Client: My target is a Bet v I/Major latex protein domain-containing protein from fabids: MALAGKLEINFELKCSADKFFEILSCQAHQIPNASSGEIHAIEVHEGDWVATGSVKLWTYTIDGKPEVFKEKVEVDEVNKSVSLIAVGGHVLEQYKSYKITLKTVSMAEGGVVKILLDYEKLKPDDPPPNKYLDFVINVVKDIDEHLVKA

The starting binder is an antibody Fv: VH: QVHLVQSGAEVKEPGSSVTVSCKASGGTFSDAGYSWVRQAPGQGLEWMGGIDLIQGTATSAQRFQGRVTFTADESTTTVYMDLSSLRSDDTAVYYCARTYDNSEIPGSYRNLTSFYSWGQGTLVTVSS VL: EIVMTQSPATLSLSSGERATLSCRASRSVRNTLAWYQQKPGQAPRLLIYDASKLATGFSARFAGSGSGTEFTLTISSLQSEDSAIYYCQQFSVSSGFTFGQGTKVEIK

This is the structural model for those sequences.
């Protein structure tokens, strides 16, 4: 089995895809309120809420266990994608490398977000990051619901 | 509109292996997940695992790890389940099942959460 | 992992009565919950998806409700063709699919 892999899934948005992208790319401070059941806090450690290359620390609970995730963000305005590149946290105790990419596509009503997890396992027999994909899907659901109510 | 046709009934000795095939037609083969669900006589439904052709990954339910293998052949639009080290309590009807197919947004999360198409079932009897 | 528990095991009712079937998840599955109908000698048939959405080919007499850990399937006026076993099912990427043990609906 290869050590490097990816998980990919599309999620159909009810909210505006442009507003969803705006949350991820420059208004991530709203996420703890939008997804309060999943995300407890996000703190800017380097840079700010907007600039590509900024570093943020996320605090959350997954499967009843508190975790932290430190990521460096890359924002691609042309392709409407945001990548969260792991630079620290619990995910790197299980994977040599880990990156979340969220790409939005607008449609006449709502849109689609493509969720992509790129990873490299520590050992060939380690499982793919299915629990983290479930977690990201739940955060996406929460943001979508938040924006629909707004 | 997607039709799943399974291979015929099998009678097997304990300790042997069985392969059940499931041919898909009437849709796009590679835009779906295919699972295997078994039902022992008079019992409920038990998910065994399957293959996600979108991601190219196979997953086995914990109970069957080490005994079951899921494969696919795109050229024949057929998925396979291989179950080894058969025991008498493996006697069951084995169904292949396909997740919902939405051709406009293939691989969408909502398309992967329920089984829209089911094969007719394959009875595997393991003699005691 | 996630355990799906259905009640009652058997529901015996007269034609025209309202049937109420319960499904409980051991932890939240949000709205990712399906119901299936299975008649003797047949494969299961998708009845409800996303907790409350009716699959094509079923009467509006069938309704699904609930979210999180508690779900209900209601048959508003039971017909003879509704005699079957009904299964609930959850999905997550990490745990795969889990079925409840089933509720058998019978017409007296």
């Amino acid at each position: 089995m290869a050590l490097a892999g990816k998980l990919e899934i599309n999620f159909e948005l009810k909210c505006s895809a442009d507003k969803f992208f705006e949350i991820l790319s420059c208004q991530a401070h709203q996420i703890p309120n939008a997804s309060s059941g999943e995300i407890h806090a996000i703190e800017v450690h380097e840079g700010d809420w907007v600039a590509t290359g900024s570093v943020k620390l996320w605090t959350y609970t997954i499967d009843g266990k508190p975790e932290v995730f430190k990521e460096k963000v890359e924002v691609d305005e042309v392709n409407k994608s945001v990548s969260l590149i792991a630079v620290g946290g619990h995910v790197l105790e299980q994977y040599k490398s880990y990156k979340i990419t969220l790409k939005t596509v607008s449609m006449a009503e709502g849109g689609v977000v493509k969720i992509l997890l790129d990873y490299e396992k520590l050992k060939p027999d380690d499982p793919p990051p299915n629990k983290y994909l479930d977690f990201v899907i739940n955060v996406v659901k929460d943001i979508d619901e938040h924006l629909v109510k707004a | 509109q997607v039709h799943l046709v399974q291979s015929g009934a099998e009678v097997k000795e304990p300790g042997s292996s069985v392969t059940v095939s499931c041919k898909a037609s009437g849709g796009t083969f590679s835009d779906a997940g295919y699972s295997w669900v078994r039902q022992a006589p008079g019992q409920g439904l038990e998910w065994m695992g399957g293959i996600d052709l979108i991601q190219g990954t196979a997953t086995s339910a914990q109970r069957f790890q080490g005994r079951v293998t899921f494969t696919a052949d795109e050229s024949t639009t057929t998925v396979y389940m291989d179950l080894s080290s058969l025991r008498s309590d493996d006697t069951a009807v084995y169904y292949c099942a396909r997740t919902y197919d939405n051709s406009e947004i293939p691989g969408s999360y909502r398309n992967l959460t329920s089984f829209y198409s089911w094969g007719q079932g394959t009875l595997v009897t393991v003699s005691s | 992992e996630i355990v799906m528990t259905q009640s009652p095991a058997t529901l015996s009712l007269s034609s025209g009565e309202r049937a109420t079937l319960s499904c409980r998840a051991s932890r939240s599955v949000r709205n990712t919950l399906a119901w299936y109908q299975q008649k003797p000698g047949q494969a299961p048939r998708l009845l409800i998806y996303d907790a409350s959405k009716l699959a094509t080919g079923f009467s509006a007499r069938f309704a699904g409700s609930g979210s999180g850990t508690e779900f209900t399937l209601t048959i508003s006026s039971l017909q003879s063709e509704d005699s079957a076993i009904y299964y609930c099912q959850q999905f997550s990427v990490s745990s795969g699919f889990t079925f409840g043990q089933g509720t058998k609906v019978e017409i007296k």

Where do they meet?

Consultant: VH CDR-H3 lies along the target strand from Ile9 to Glu12, pairing with the backbone of Asn10. VL CDR-L1 and CDR-L3 meet a helical stretch from Asn130 to Asp142. Numbering is sequential along each chain, and residues without a VH or VL label are the target's. All structures and binding outcomes here are computed, not measured.

Client: VH Ile105 rests against Asn10, Glu12, Met107 and Val112, and VH Gly107 pairs backbones with Asn10. Say we engineer in VH Ile105→Val + VH Gly107→Val. Gain, loss, or no real change in binding?

Consultant: No real change is predicted, so the starting design remains the current lead. VH Val105 has no stable contact, and VH Val107 only grazes Asn10. New packing by VH Ser108 and VH Arg110 on Phe11 may offset the losses.

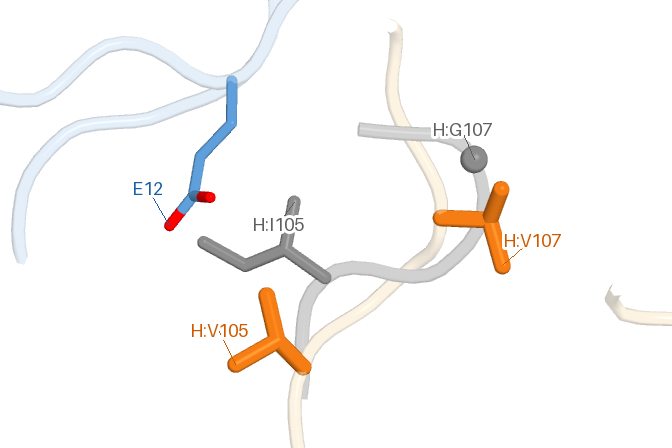
VH Ile105→Val + VH Gly107→Val near Glu12, with the old binder overlaid on the new pose, old side chains gray, new ones orange and target residues blue. The close-ups each come from a single predicted structure, whose polar contacts are dashed; the discussion ignores those that don't recur across predictions.

Client: VL Val29 has no lasting contact, while VL Val93 touches Asn130, Leu133 and Asp134. Is binding better after VL Val29→Ile + VL Val93→Phe, or not?

Consultant: Better, yes, by prediction, and this mutant becomes the current lead. VL Phe93 keeps those contacts, including a backbone hydrogen bond to Asp134, and adds Ile9 and Ile137. Its ring plausibly fills a hydrophobic patch between strand and helix, though VL Ile29 could help indirectly.

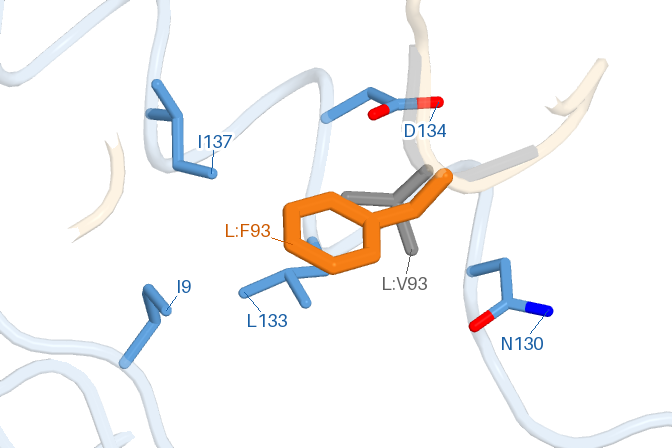
VL Val93→Phe among Ile9, Asn130, Leu133, Asp134 and Ile137.

Client: VH Tyr109 lies against Ile9, Phe11, Ile137 and Lys141, and VL Arg30 forms salt bridges with Glu38 and Asp142. What's the likely effect of VH Tyr109→Met + VL Arg30→Leu?

Consultant: A predicted loss in binding. VH Met109 gives up Phe11 and Lys141, while VL Leu30 touches Ile137 and Asn138 but cannot form salt bridges. Losing either the ring or the charge could be responsible.

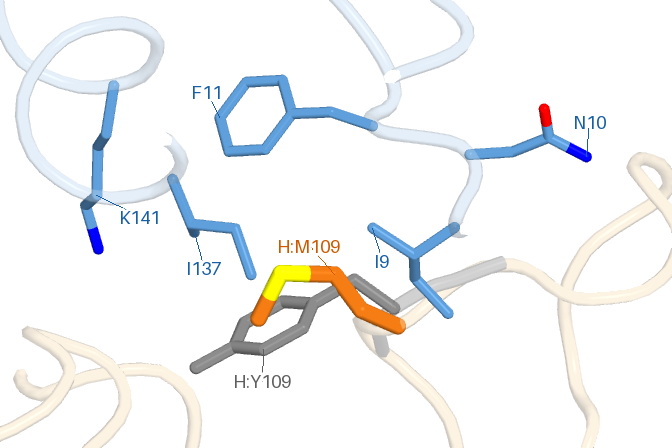
VH Tyr109→Met with Ile9, Asn10, Phe11, Ile137 and Lys141.

Client: VH Ser103 hydrogen-bonds to Glu12, and VH Leu112 leans on Ile9. Does VH Ser103→Thr + VH Leu112→Gly make the binder less effective?

Consultant: No; about equally effective as modelled, so the current lead stays. Both contacts disappear, and VH Tyr109 gains a hydrogen bond to Lys141. The lost contacts seem minor or readily compensated.

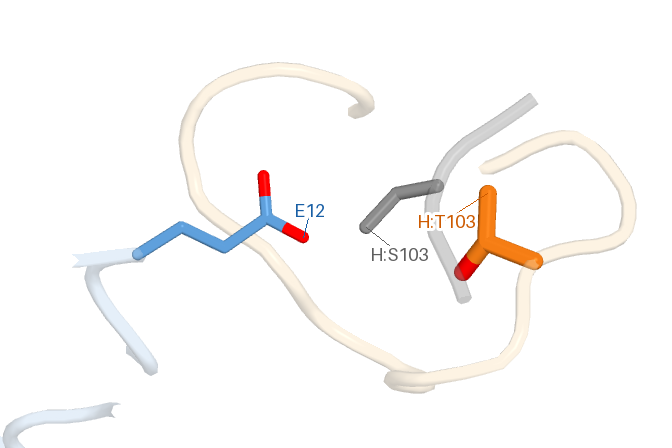
VH Ser103→Thr beside Glu12.

Client: VL Arg30 pairs with Glu38 and Asp142, and VL Ser92 brushes Asp134. Say we introduce VL Arg30→Glu + VL Ser92→Arg. Gain, loss, or no real change?

Consultant: A large predicted loss. No reliable pose emerges, so the new contacts are unknown. A glutamate facing those acids would probably be repelled, but VL Arg92 may also do harm.

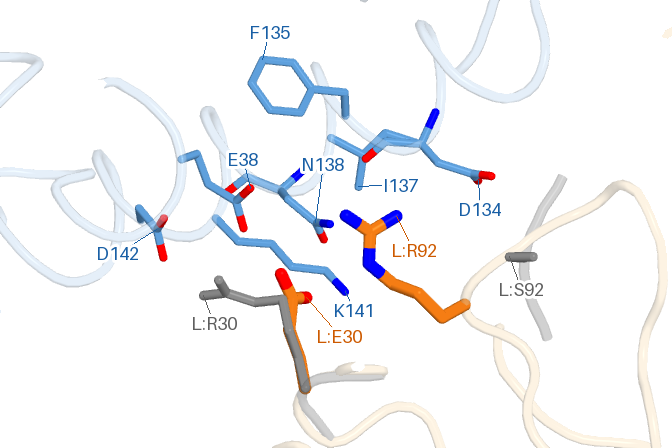
VL Arg30→Glu + VL Ser92→Arg laid onto the earlier pose, near Glu38, Asp134, Lys141 and Asp142.

Client: VH Ile105 sits against Asn10, Glu12, Met107 and Val112, and VL Phe93 spans Ile9 and the helix. Is binding better after VH Ile105→Leu + VL Phe93→Pro, or not?

Consultant: Not. It's predicted to be far worse. The pose shifts, VH Leu105 disengages, VL Pro93 touches only Ile137, and VH Tyr109 loses its backbone pairing with Asn10. Proline lacks both the aromatic surface and a backbone NH to offer Asp134, which may contribute.

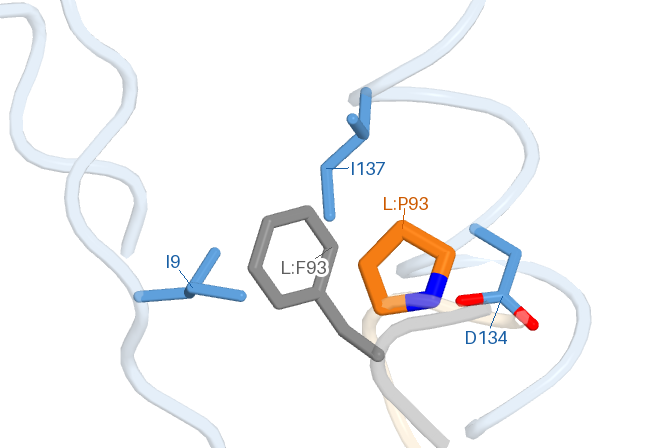
VL Phe93→Pro near Ile9, Asp134 and Ile137, with the old binder overlaid on the new pose.

Client: With VH Ile105 against Glu12 and its neighbours, and VH Gly107 paired with Asn10, what's the likely effect of VH Ile105→Asp + VH Gly107→Ser?

Consultant: Likely a loss, the predictions say. VH Asp105 makes no lasting contact, and VH Ser107 only skims Asn10. The valines lose the same contacts without penalty, so repulsion from Glu12 or the cost of desolvating aspartate may be the difference.

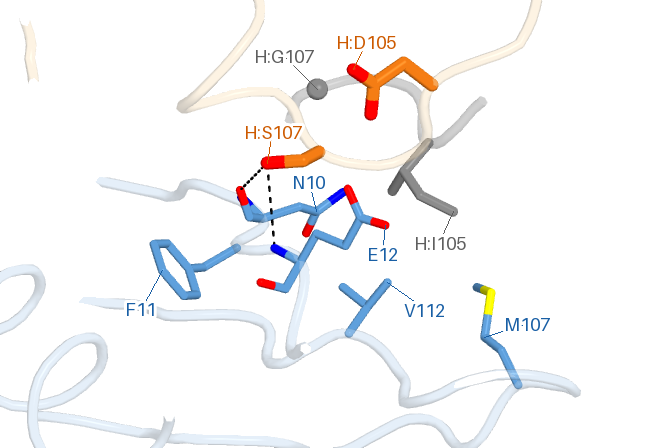
VH Ile105→Asp + VH Gly107→Ser with Asn10, Glu12, Met107 and Val112.

Client: VH Gly107 bonds to the Asn10 backbone, and VL Ser92 just reaches Asp134. Does VH Gly107→Tyr + VL Ser92→Ala render the binder less effective?

Consultant: Yes, far less effective by prediction. There is no trustworthy pose, so contacts cannot explain why. Either replacement might alter the shape of its loop.

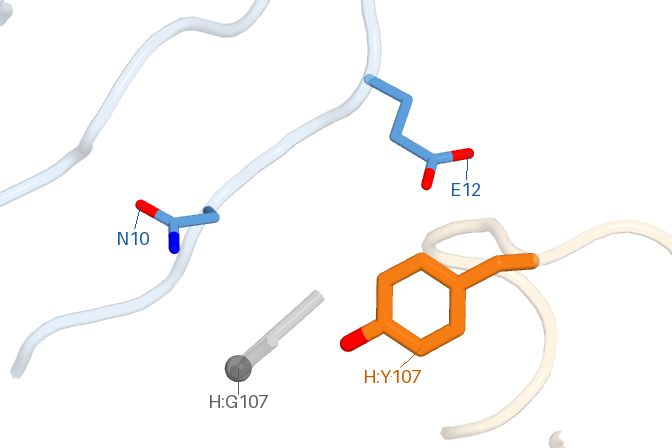
VH Gly107→Tyr laid onto the earlier pose, near Asn10 and Glu12.

Client: VH Ile54 has no stable contact, while VL Phe93 covers Ile9, Asn130, Leu133, Asp134 and Ile137. Say we build in VH Ile54→Phe + VL Phe93→Tyr. Gain, loss, or no real change?

Consultant: A large computed loss. In a shifted pose, VL Tyr93 keeps Ile9 and Ile137 but leaves Asn130 and Leu133, and VH Phe54 grazes Asn10. The hydroxyl may suit the hydrophobic patch poorly, or the new VH ring may displace the binder.

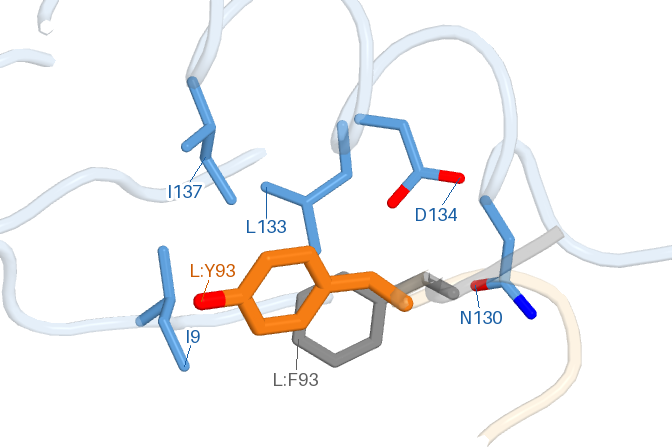
VL Phe93→Tyr among Ile9, Asn130, Leu133, Asp134 and Ile137.

Client: Neither VH Thr113 nor VH Ser114 consistently touches the target. Is binding better after VH Thr113→Leu + VH Ser114→Tyr, or not?

Consultant: Better, yes, as modelled, and both replacements join the current lead. Neither new residue engages the target, though VH Ser108 gains a hydrogen bond to Glu12. Direct contacts don't explain the gain; perhaps the larger side chains brace CDR-H3.

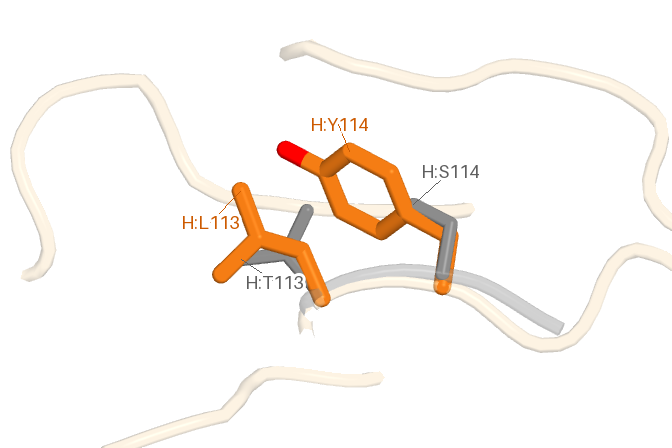
VH Thr113→Leu + VH Ser114→Tyr, with no target residue near enough to draw.

Client: VH Ser108 now bonds to Glu12, and VH Leu112 only brushes Ile9. What's the likely effect of VH Ser108→Arg + VH Leu112→Pro?

Consultant: A large loss is expected. VH Arg108 forms a salt bridge with Glu12 and VH Pro112 meets Ile9, but the pose moves, VH Ser103 loses Glu12, and VH Ile105 leaves Glu12 and Val112. Arginine's bulk or proline's rigidity may distort the loop, outweighing the new contacts.

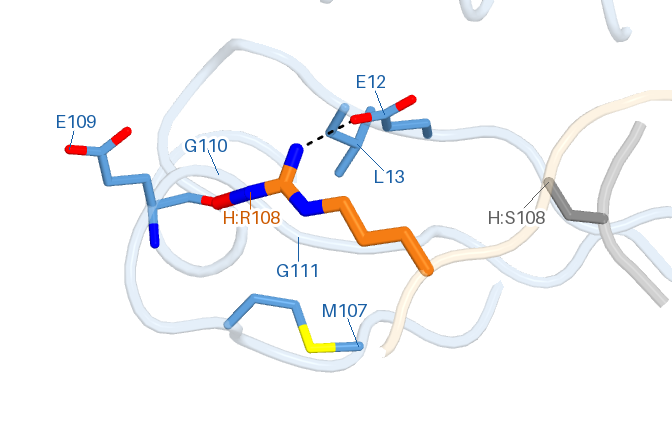
VH Ser108→Arg near Glu12, Leu13 and Met107, with the old binder overlaid on the new pose.

Client: VH Arg110 forms a salt bridge with Glu12, and VL Arg30 now reaches Glu38, Asp142 and Glu145. Does VH Arg110→Glu + VL Arg30→Thr make the binder less effective?

Consultant: Yes, far less effective in the prediction. VH Glu110 puts a negative charge beside Glu12, and VL Thr30 touches only Asn138. Losing charge pairing at both strand and helix is the probable cause.

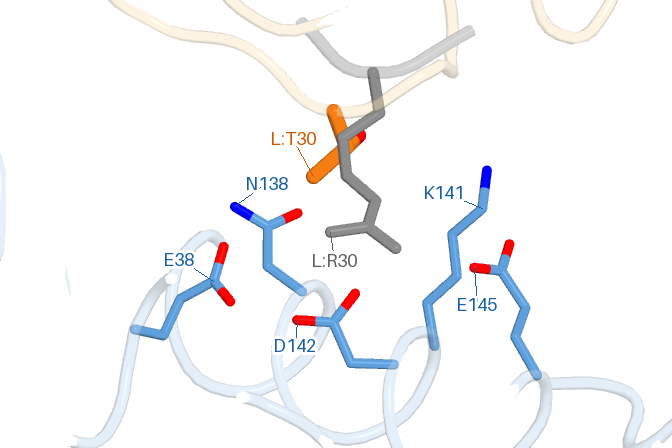
VL Arg30→Thr with Glu38, Asn138, Lys141, Asp142 and Glu145.

Client: VH Ile105 contacts Glu12, Met107 and Val112, and VL Phe93 contacts Ile9, Asn130, Leu133 and Ile137. Say we engineer in VH Ile105→Tyr + VL Phe93→Arg. Gain, loss, or no real change?

Consultant: A large predicted loss. VH Tyr105 keeps its neighbours and adds Asn10, but VL Arg93 loses Ile9 and Ile137. A charge in that hydrophobic patch seems the likelier problem, though the replacements aren't tested separately.

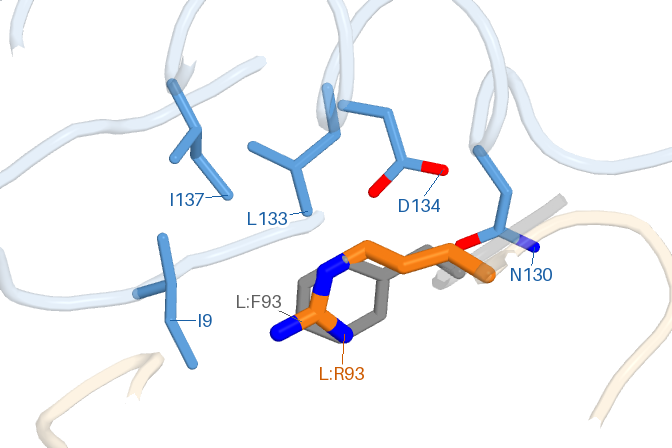
VL Phe93→Arg among Ile9, Asn130, Leu133, Asp134 and Ile137.

Client: VH Gly107 pairs with Asn10, and VL Arg30 with the acidic cluster. Is binding better after VH Gly107→Phe + VL Arg30→Gly, or not?

Consultant: Not. It's computed to be worse. VH Phe107 keeps the backbone bond and adds Glu8, so a ring can fit there. VL Gly30 loses hold of the target, which points to the missing salt bridges.

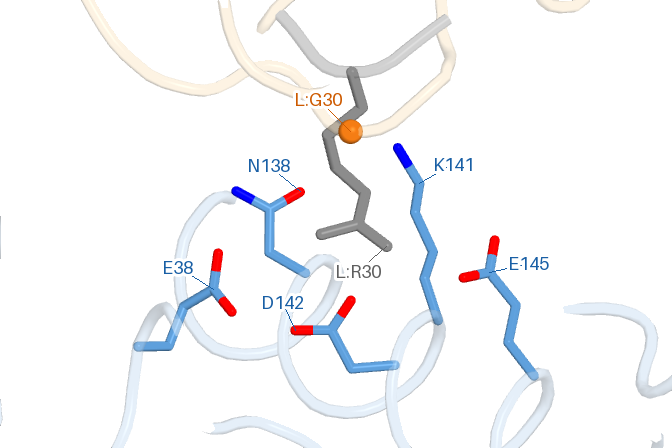
VL Arg30→Gly with Glu38, Asn138, Lys141, Asp142 and Glu145.

Client: VH Gln55 hydrogen-bonds to the Glu8 backbone, and VL Arg27 hardly reaches Asp63. What's the likely effect of VH Gln55→Lys + VL Arg27→Asn?

Consultant: Likely no real change in predicted binding, so the current lead stands. VH Lys55 makes the same bond, and VL Asn27 stays marginally in touch with Asp63. Lysine can apparently substitute as the hydrogen-bond donor.

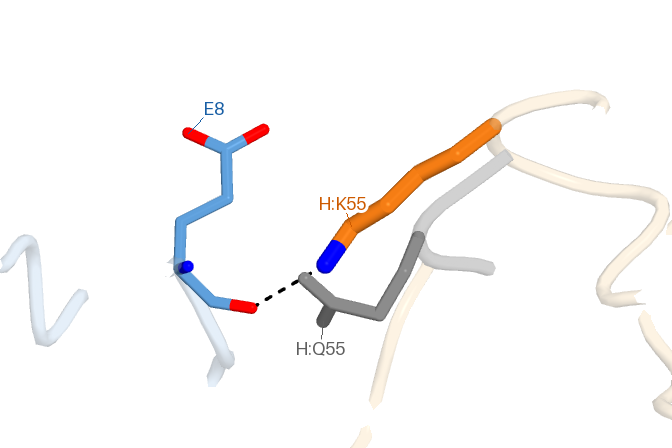
VH Gln55→Lys beside Glu8, with the old binder overlaid on the new pose.

Client: Which design is best overall?

Consultant: The one carrying VL Val29→Ile + VL Val93→Phe + VH Thr113→Leu + VH Ser114→Tyr. It is predicted to bind far better than the start, with a confidently modelled interface: VH: QVHLVQSGAEVKEPGSSVTVSCKASGGTFSDAGYSWVRQAPGQGLEWMGGIDLIQGTATSAQRFQGRVTFTADESTTTVYMDLSSLRSDDTAVYYCARTYDNSEIPGSYRNLLYFYSWGQGTLVTVSS VL: EIVMTQSPATLSLSSGERATLSCRASRSIRNTLAWYQQKPGQAPRLLIYDASKLATGFSARFAGSGSGTEFTLTISSLQSEDSAIYYCQQFSFSSGFTFGQGTKVEIK

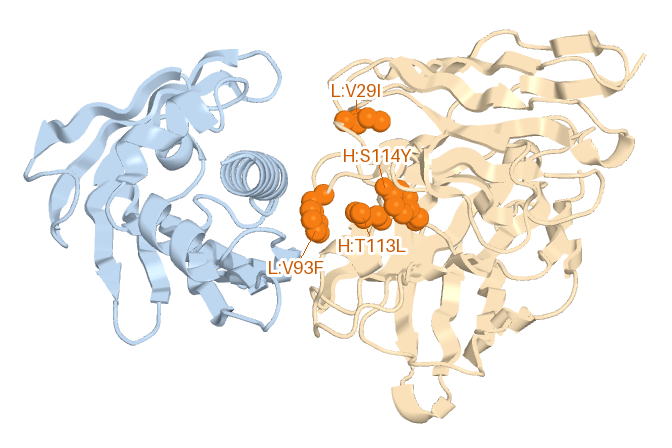
The final complex, target pale blue and binder pale orange, with side chains that differ from the start as orange spheres.

Client: So what does this target want from a binder?

Consultant: The predictions favor a CDR-H3 that pairs with the Asn10 backbone through VH Gly107 and VH Tyr109, with the tyrosine ring spanning strand and helix. Alongside, they favor a nonpolar aromatic, VL Phe93, against Ile9, Leu133 and Ile137. Positive side chains should face the acids: VL Arg30 at Glu38, Asp142 and Glu145, and VH Arg110 at Glu12. Bulky VH Leu113 and VH Tyr114 are favored together, perhaps as loop support, while VH positions 55 and 103 and VL position 27 look more tolerant.

They disfavor removing the charge of VL Arg30, placing acids near Glu12, putting proline or a polar group at VL position 93, and changes that disturb how CDR-H3 sits. Because the replacements come in pairs, each single-position preference remains an inference.